Student: The target is the bacterial toxin RelE: MENVYKVELTRKARRNLNKIPQRITDNFWIWVEDVEMSGVRVARKTKSYHDEPLQGKRFGQRSIRLNQSYRAFYREKNNGVVELIEVLEINKHDY
The starting antibody Fv is: VH: QVQLVQSGAEVKKPGASVKVSCKASGYTDDLSAISWVRQAPGQGLEWMGWILLGIGHTSYNQKLQGRVTMTTDTSTSTAYMELRSLRSDDTAVYYCARSVNEVRPIYAYWGQGTLVTVSS VL: DIVMTQSPDSLAVSLGERATINCKSSQSLSHSNDGRNYLTWYQQKPGQPPKLLIYWGSTRASGVPDRFSGSGSGTDFTLTISSLQAEDVAVYYCQSARVLQQTFGQGTKLEIK

Predicted structure:
């Protein structure tokens, strides 16, 4: 699988980021920085991101942890892009 | 082809505000950073802050916190930098600079510069 | 805040000779998982905006001649011009390329001896 360096955001992800505390969006931009520097496959090696594949309705997507409560959801598209789908606050019930 | 065109030179009195514009032509609203950088006469470059064109997220140099505001108008692909409570040591050439569709601060494109003179 | 310190403040080098400019950061700019660094070099000639020269610590930007190279890691970085040309007279700046910390060095003036 080829490493991917380019990040794009959906309109929904952009709206999410505008409503989230700055300390959380700072962590998101640090992750984007890592992807743009080294590619998403290398960024996955950073354990604190907890990058993991998803199941069920999100099959084909992955998530990263921005802190205890916030997750970013993304996929790799066939055109060589990491597409950020949304950024959400996850409470314990939504596990 | 990306081109950044800035507004014209300004002369201001101490205590006033200035708002410099930077229009990006020939490019999309993709995720890209615009930085504002100033250079006083005979001095080096001073990073002022950056704004992401796609979402309007900002981060400012702490030395300027409280006096600077950066905004965007995505419909016209224009970024703005406003500096308030001007002092004579704010006299400088102000540049906008843009990354190429990425968040990393790798600025391949620079505006022509806007001279702001602050004098009594 | 990250501090970026360049040395020397100025230097004069004969045409065709090697010029070396150093940049030191107060925090590591190295990425642990590859050989790339969060460091950018710019060239600025009088009356002009800065021009992107080197990014990721060692990658030449489009159109930059092969005589320009960047090296180093951690906190210590070097810009080298292997055979100085008259057109290379400029002020050179390093910059931290961290998304949250984008400080410039104070600049290094390069002249022909």
């Amino acid at each position: 699988m080829e490493n991917v360096y380019k990040v794009e955001l959906t309109r929904k992800a952009r709206r999410n980021l505008n409503k989230i505390p700055q300390r959380i969006t700072d962590n998101f931009w640090i992750w984007v920085e890592d992807v743009e520097m080294s590619g998403v496959r290398v960024a996955r090696k950073t354990k604190s991101y907890h990058d993991e594949p998803l199941q069920g309705k999100r099959f084909g997507q992955r998530s990263i942890r921005l802190n205890q409560s916030y997750r970013a959801f993304y996929r790799e598209k066939n055109n060589g892009v990491v597409e950020l789908i949304e950024v959400l606050e996850i409470n314990k019930h939504d596990y | 082809q990306v081109q950044l065109v800035q507004s014209g030179a300004e002369v201001k009195k101490p205590g006033a505000s200035v708002k410099v514009s930077c229009k990006a032509s020939g490019y999309t609203d993709d995720l890209s950073a615009i930085s504002w950088v100033r250079q006083a006469p005979g001095q080096g470059l001073e990073w002022m802050g950056w704004i992401l064109l796609g979402i309007g997220h900002t981060s400012y140099n702490q030395k300027l916190q409280g006096r600077v505001t950066m905004t965007t108008d995505t419909s016209t692909s224009t970024a703005y930098m406003e500096l308030r409570s001007l002092r004579s040591d704010d006299t400088a050439v102000y540049y906008c600079a843009r990354s190429v569709n990425e968040v990393r601060p790798i600025y391949a494109y620079w505006g022509q510069g806007t001279l702001v003179t602050v004098s009594s | 805040d990250i501090v970026m310190t360049q040395s020397p403040d100025s230097l004069a080098v004969s045409l065709g000779e090697r010029a070396t400019i150093n940049c030191k950061s107060s925090q590591s700019l190295s990425h642990s998982n590859d050989g790339r660094n969060y460091l950018t070099w710019y060239q600025q000639k009088p009356g002009q905006p800065p021009k992107l020269l080197i990014y990721w610590g060692s990658t030449r930007a489009s159109g930059v001649p092969d005589r320009f190279s960047g090296s180093g890691s951690g906190t210590d970085f070097t810009l080298t011009i292997s055979s100085l040309q008259a057109e290379d007279v400029a002020v050179y700046y390093c910059q931290s390329a961290r998304v949250l910390q984008q400080t410039f060095g104070q600049g290094t003036k390069l002249e022909i001896k």
How does it sit?

Tutor: Every structure and binding outcome here is predicted, not measured. Numbering runs sequentially along each chain; binder residues carry VH or VL, and the rest are the target's. The Fv lies along the helix spanning Q22 to S38. VH L31, L52, I55 and V103 gather around W29, CDR-H3 meets E36, and VL covers I30, E33 and M37.

Student: In the first round, does VH H57A reduce affinity?

Tutor: No, predicted affinity seems steady. This CDR-H2 histidine rests against Q22 and T25, while alanine touches W29 instead, perhaps a fair exchange. The start remains our working design.

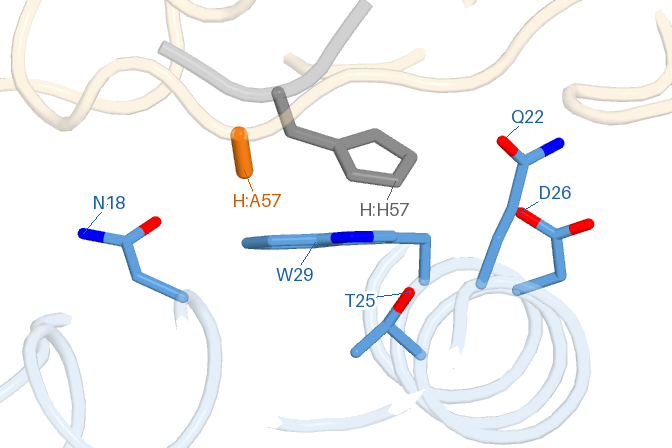
VH H57A near Q22, T25 and W29, with the old side chain gray, the new one orange and target residues blue. Throughout, dashed lines are the polar contacts of just the one model drawn; the text goes by what most predictions agree on, which may be fewer bonds.

Student: If VL V99R+L100R were built, would it beat the working design?

Tutor: Probably not; it is expected to fall short. In CDR-L3, VL V99 contacts E33 and VL L100 lies against D26 and I30. With two arginines, no reliable pose emerges. Long, charged chains may fit poorly despite the nearby acids, though neither is tested alone.

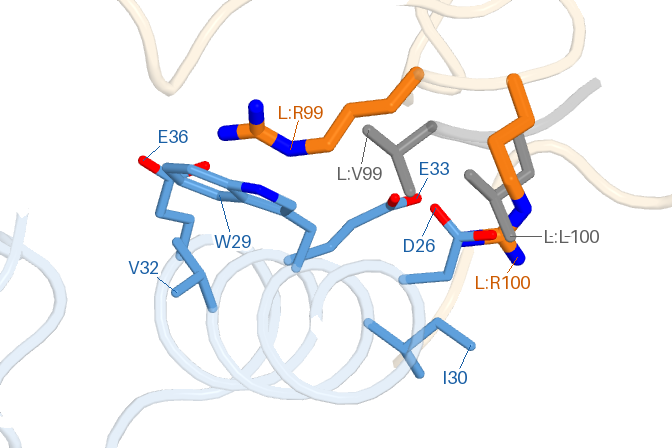
VL V99R+L100R near D26, I30 and E33.

Student: Does VL H31N weaken or strengthen binding?

Tutor: It is predicted to weaken it. The CDR-L1 histidine leans on M37 and hydrogen-bonds to S38. Asparagine may miss the ring's packing, but its complex is too uncertain to tell.

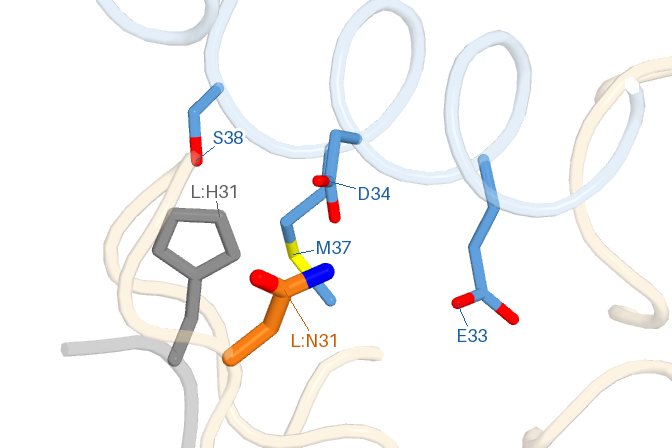
VL H31N, laid onto the earlier design's pose, near M37 and S38.

Student: Is VH E102L likely to strengthen binding?

Tutor: Yes, and the predicted gain is large. The CDR-H3 glutamate sits close to E36, acid against acid. Leucine packs against V7 and hydrogen-bonds to E36 through its backbone, and VH N101 now touches E36 too. Trading repulsion for hydrophobic contact plausibly explains it. This becomes the working design.

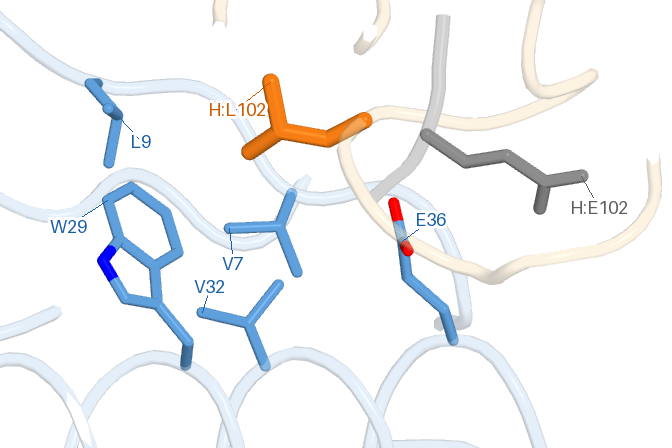
VH E102L near V7 and E36.

Student: Does VL R36K lower affinity?

Tutor: No, computed affinity holds level. In CDR-L1, both basic side chains touch M37 and hydrogen-bond to its backbone, so they appear interchangeable. Arginine stays for now.

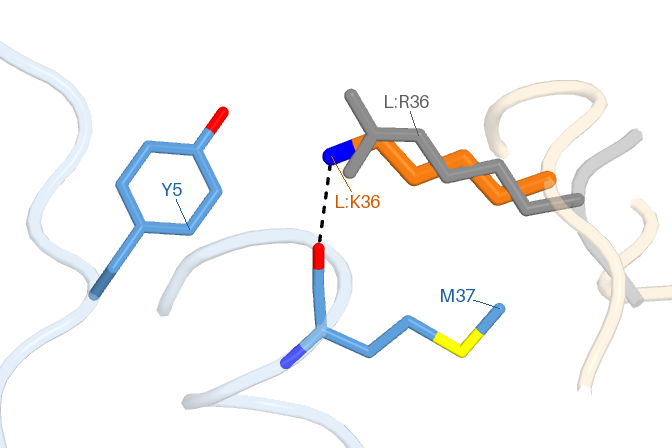
VL R36K near Y5 and M37.

Student: Would a VL L100F variant outdo the working design?

Tutor: No, it is expected to fall far short. Phenylalanine still meets D26 and I30, but VH N101 and L102 lose their contacts with E36, and VH H57 leaves W29. Despite new contacts elsewhere, the bulky ring seems to shift the Fv unfavorably.

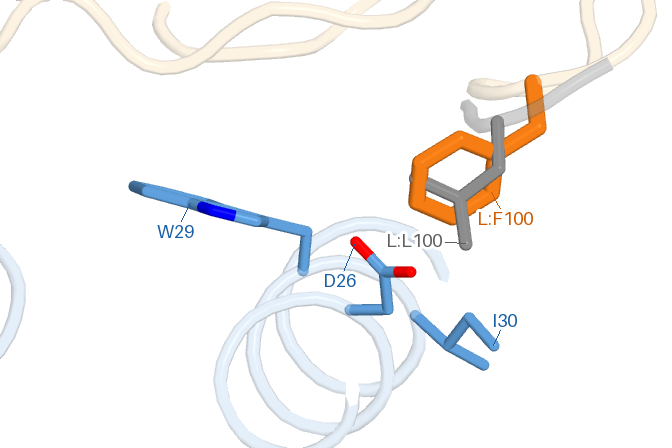
VL L100F near D26, W29 and I30.

Student: Which way does VL D34R+Y38I move binding?

Tutor: Toward weaker, in the model. Arginine swaps the aspartate's hydrogen bond to S38 for one to Y5. Isoleucine keeps M37 but loses the tyrosine's packing on E33 and its hydrogen bond to the target's D34. CDR-H3 also loses contacts with E36 and V32. We can't divide the blame between these CDR-L1 substitutions.

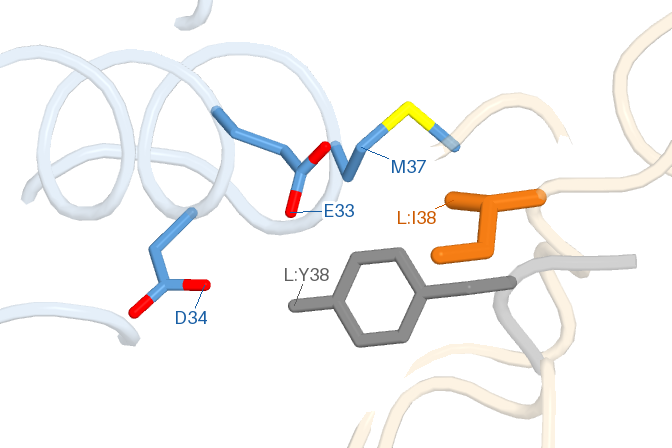
VL Y38I, one of the paired substitutions, near the target's E33, D34 and M37.

Student: Is VL V99I likely to tighten binding?

Tutor: No, it is predicted to weaken it. Valine nestles among W29, I30 and E33. Isoleucine keeps the backbone hydrogen bond to E33 but loses I30, suggesting little room for even one more carbon.

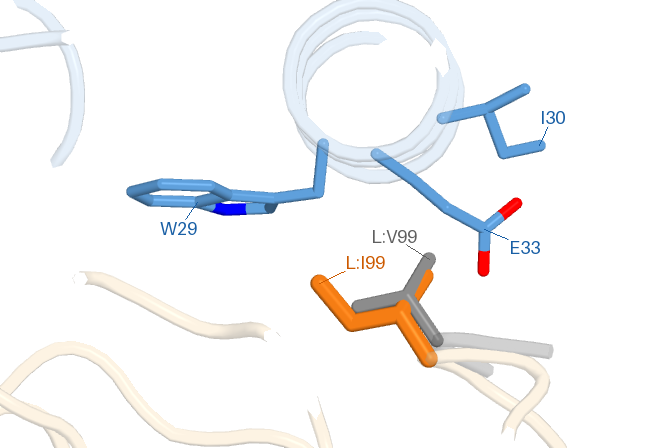
VL V99I near W29, I30 and E33.

Student: Does VH R104L cost affinity?

Tutor: No, predicted affinity rises. Leucine gives up arginine's hydrogen bond to the E36 backbone, while keeping the packing and its own backbone bond to E36. The starting salt bridge is already absent in the working design, so the charge may have little to offer, though the contacts don't explain the gain. We carry this forward.

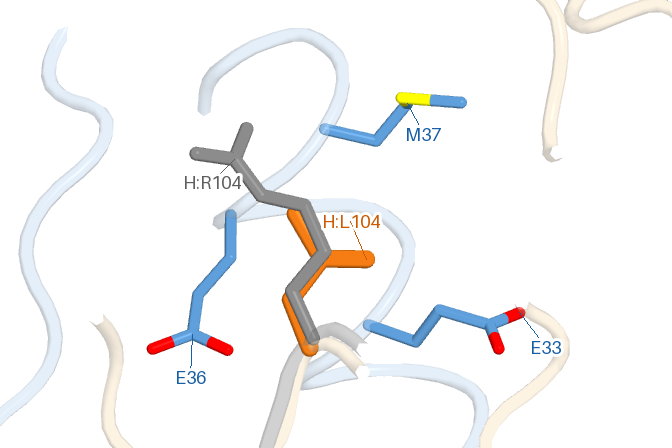
VH R104L near E33, E36 and M37.

Student: Supposing VH L52Y were made, would it be predicted to bind better?

Tutor: No, it is expected to do worse. Tyrosine keeps this CDR-H2 leucine's contact with W29 and adds L9, and other contacts appear nearby. The contacts don't account for the drop, although crowding is possible.

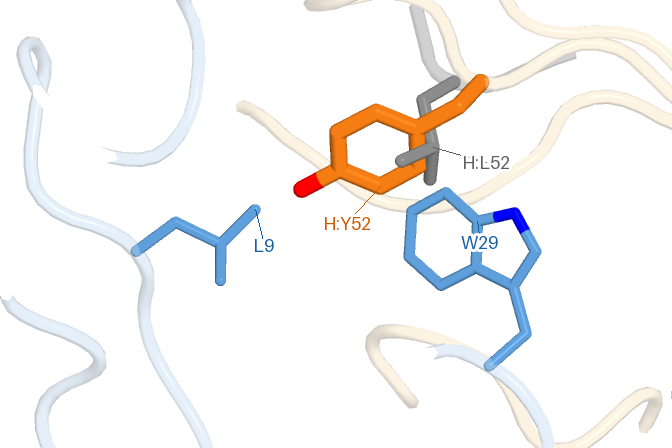
VH L52Y near L9 and W29.

Student: Does VL N33G+R36K weaken or strengthen binding?

Tutor: Neither; the prediction is steady. The CDR-L1 asparagine only grazes K45, and glycine only brushes V42, so little seems at stake. Lysine preserves the M37 contacts, and VL D34 gains a hydrogen bond to S38. The working design is unchanged.

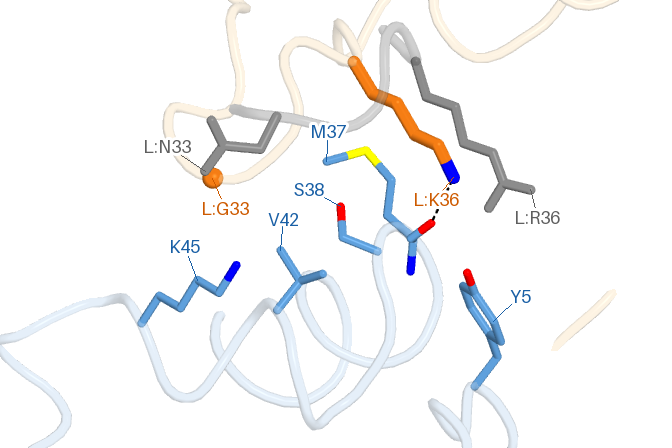
VL N33G+R36K near M37, V42 and K45.

Student: Is VH S32Y + VL R36K likely to strengthen binding?

Tutor: Yes, a gain is predicted, and both join the working design. Neither serine nor tyrosine at this CDR-H1 position contacts the target consistently. Lysine keeps the hydrogen bond to M37 but loses the packing, and the salt bridge from VL R98 to E33 disappears. None of that explains a gain. Lysine was neutral earlier, hinting at an indirect effect of tyrosine, but VH S32Y is never tested alone.

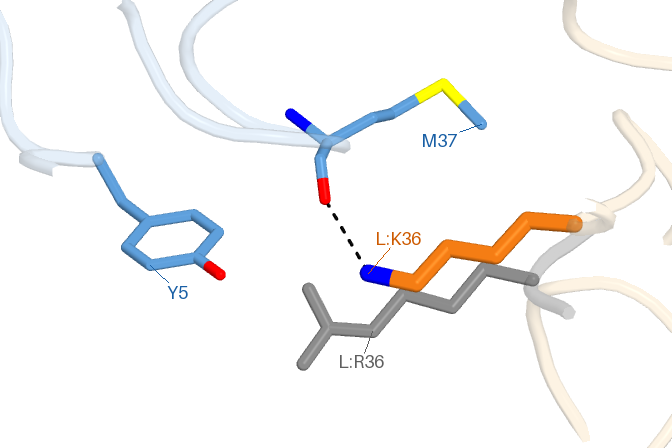
VL R36K, one of the paired substitutions, near Y5 and M37.

Student: Does VH P105N reduce affinity?

Tutor: Yes, computed affinity seems to fall. Proline just skims E33, and asparagine makes no lasting contact. Proline restricts the backbone, so it may help hold CDR-H3 in shape.

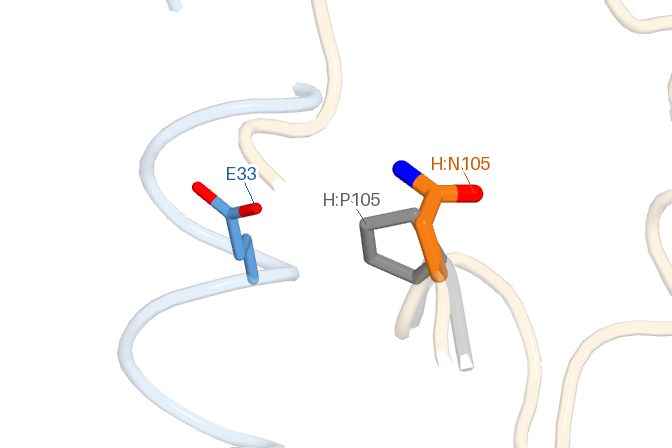
VH P105N near E33.

Student: If built, would VH T58S beat the working design?

Tutor: Probably not; they're expected to be even. The CDR-H2 threonine's backbone hydrogen bond to Q22 fades to a faint touch with serine, while VH D29 gains a salt bridge to K6, possibly compensating. Threonine stays.

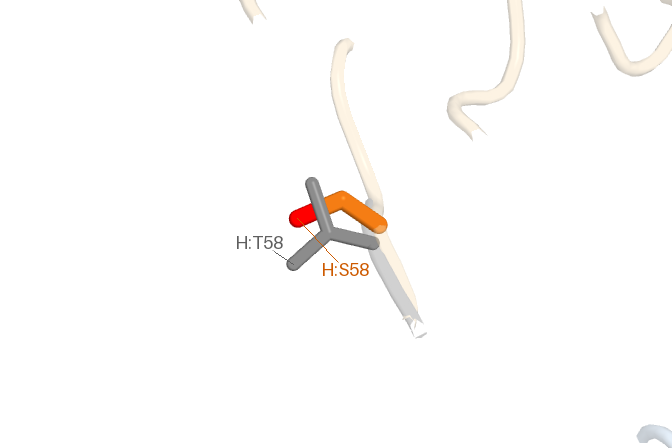
VH T58S, with no target residue near enough to be drawn.

Student: Does VH N101K+L102Y loosen or tighten binding?

Tutor: It is predicted to loosen it. Lysine touches E36 as asparagine does, without forming a salt bridge. Tyrosine keeps the backbone bond to E36 but trades leucine's packing on V7 for contact with L9 and a hydrogen bond to the V7 backbone. The lost packing may matter, but either substitution could be responsible.

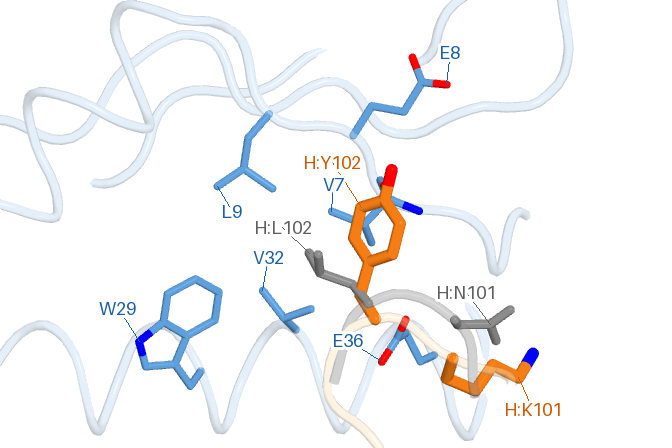
VH N101K+L102Y near V7, L9 and E36.

Student: Is VH L52I likely to improve binding?

Tutor: No, it's predicted to be neutral. Both isomers pack against W29. Elsewhere, added contacts with W29 and E33 accompany the loss of VH L102's contact with V7. This position seems to tolerate a similar size better than a ring. Leucine stays.

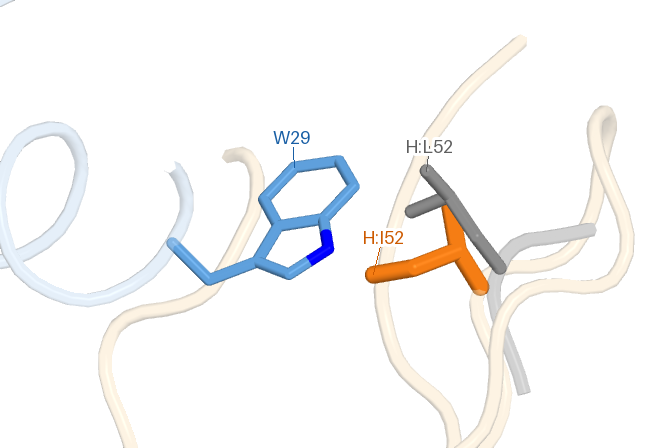
VH L52I beside W29.

Student: Which design is best overall?

Tutor: The one with VH S32Y+E102L+R104L and VL R36K, predicted to bind far better than the start, with a confidently modelled interface.
Its sequence is: VH: QVQLVQSGAEVKKPGASVKVSCKASGYTDDLYAISWVRQAPGQGLEWMGWILLGIGHTSYNQKLQGRVTMTTDTSTSTAYMELRSLRSDDTAVYYCARSVNLVLPIYAYWGQGTLVTVSS VL: DIVMTQSPDSLAVSLGERATINCKSSQSLSHSNDGKNYLTWYQQKPGQPPKLLIYWGSTRASGVPDRFSGSGSGTDFTLTISSLQAEDVAVYYCQSARVLQQTFGQGTKLEIK

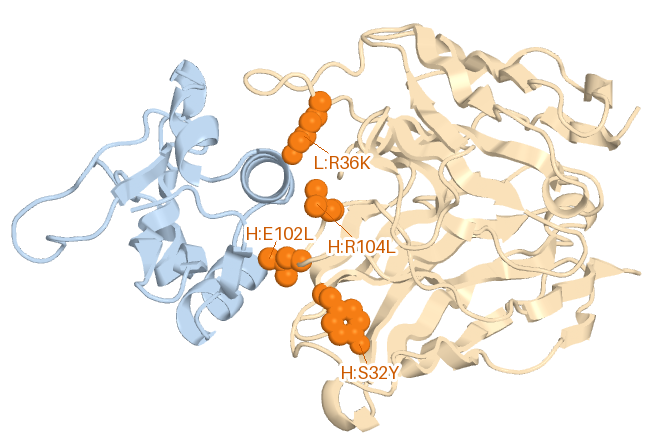
The final complex, with the target pale blue, the binder pale orange and side chains that differ from the start as orange spheres.

Student: So what does this target want from a binder?

Tutor: The predictions favor hydrophobic cover around W29, from VH W50, L52 and V103 and from VL V99. Near E36, they favor backbone hydrogen bonds from CDR-H3 and leucines at VH 102 and 104, the former reaching V7, with proline kept at VH 105.

On VL, they favor valine at 99 and leucine at 100 against I30, and the rings of H31 and Y38 beside M37. Either arginine or lysine at VL 36 can bond to the M37 backbone. VH Y32 accompanies a gain, though its role is uncertain.

They argue against an acid beside E36 and extra bulk at VH 52, VL 99 or VL 100. Nor do they reward simply adding basic residues near this acidic helix: every variant that does so fares worse, although each carries two substitutions.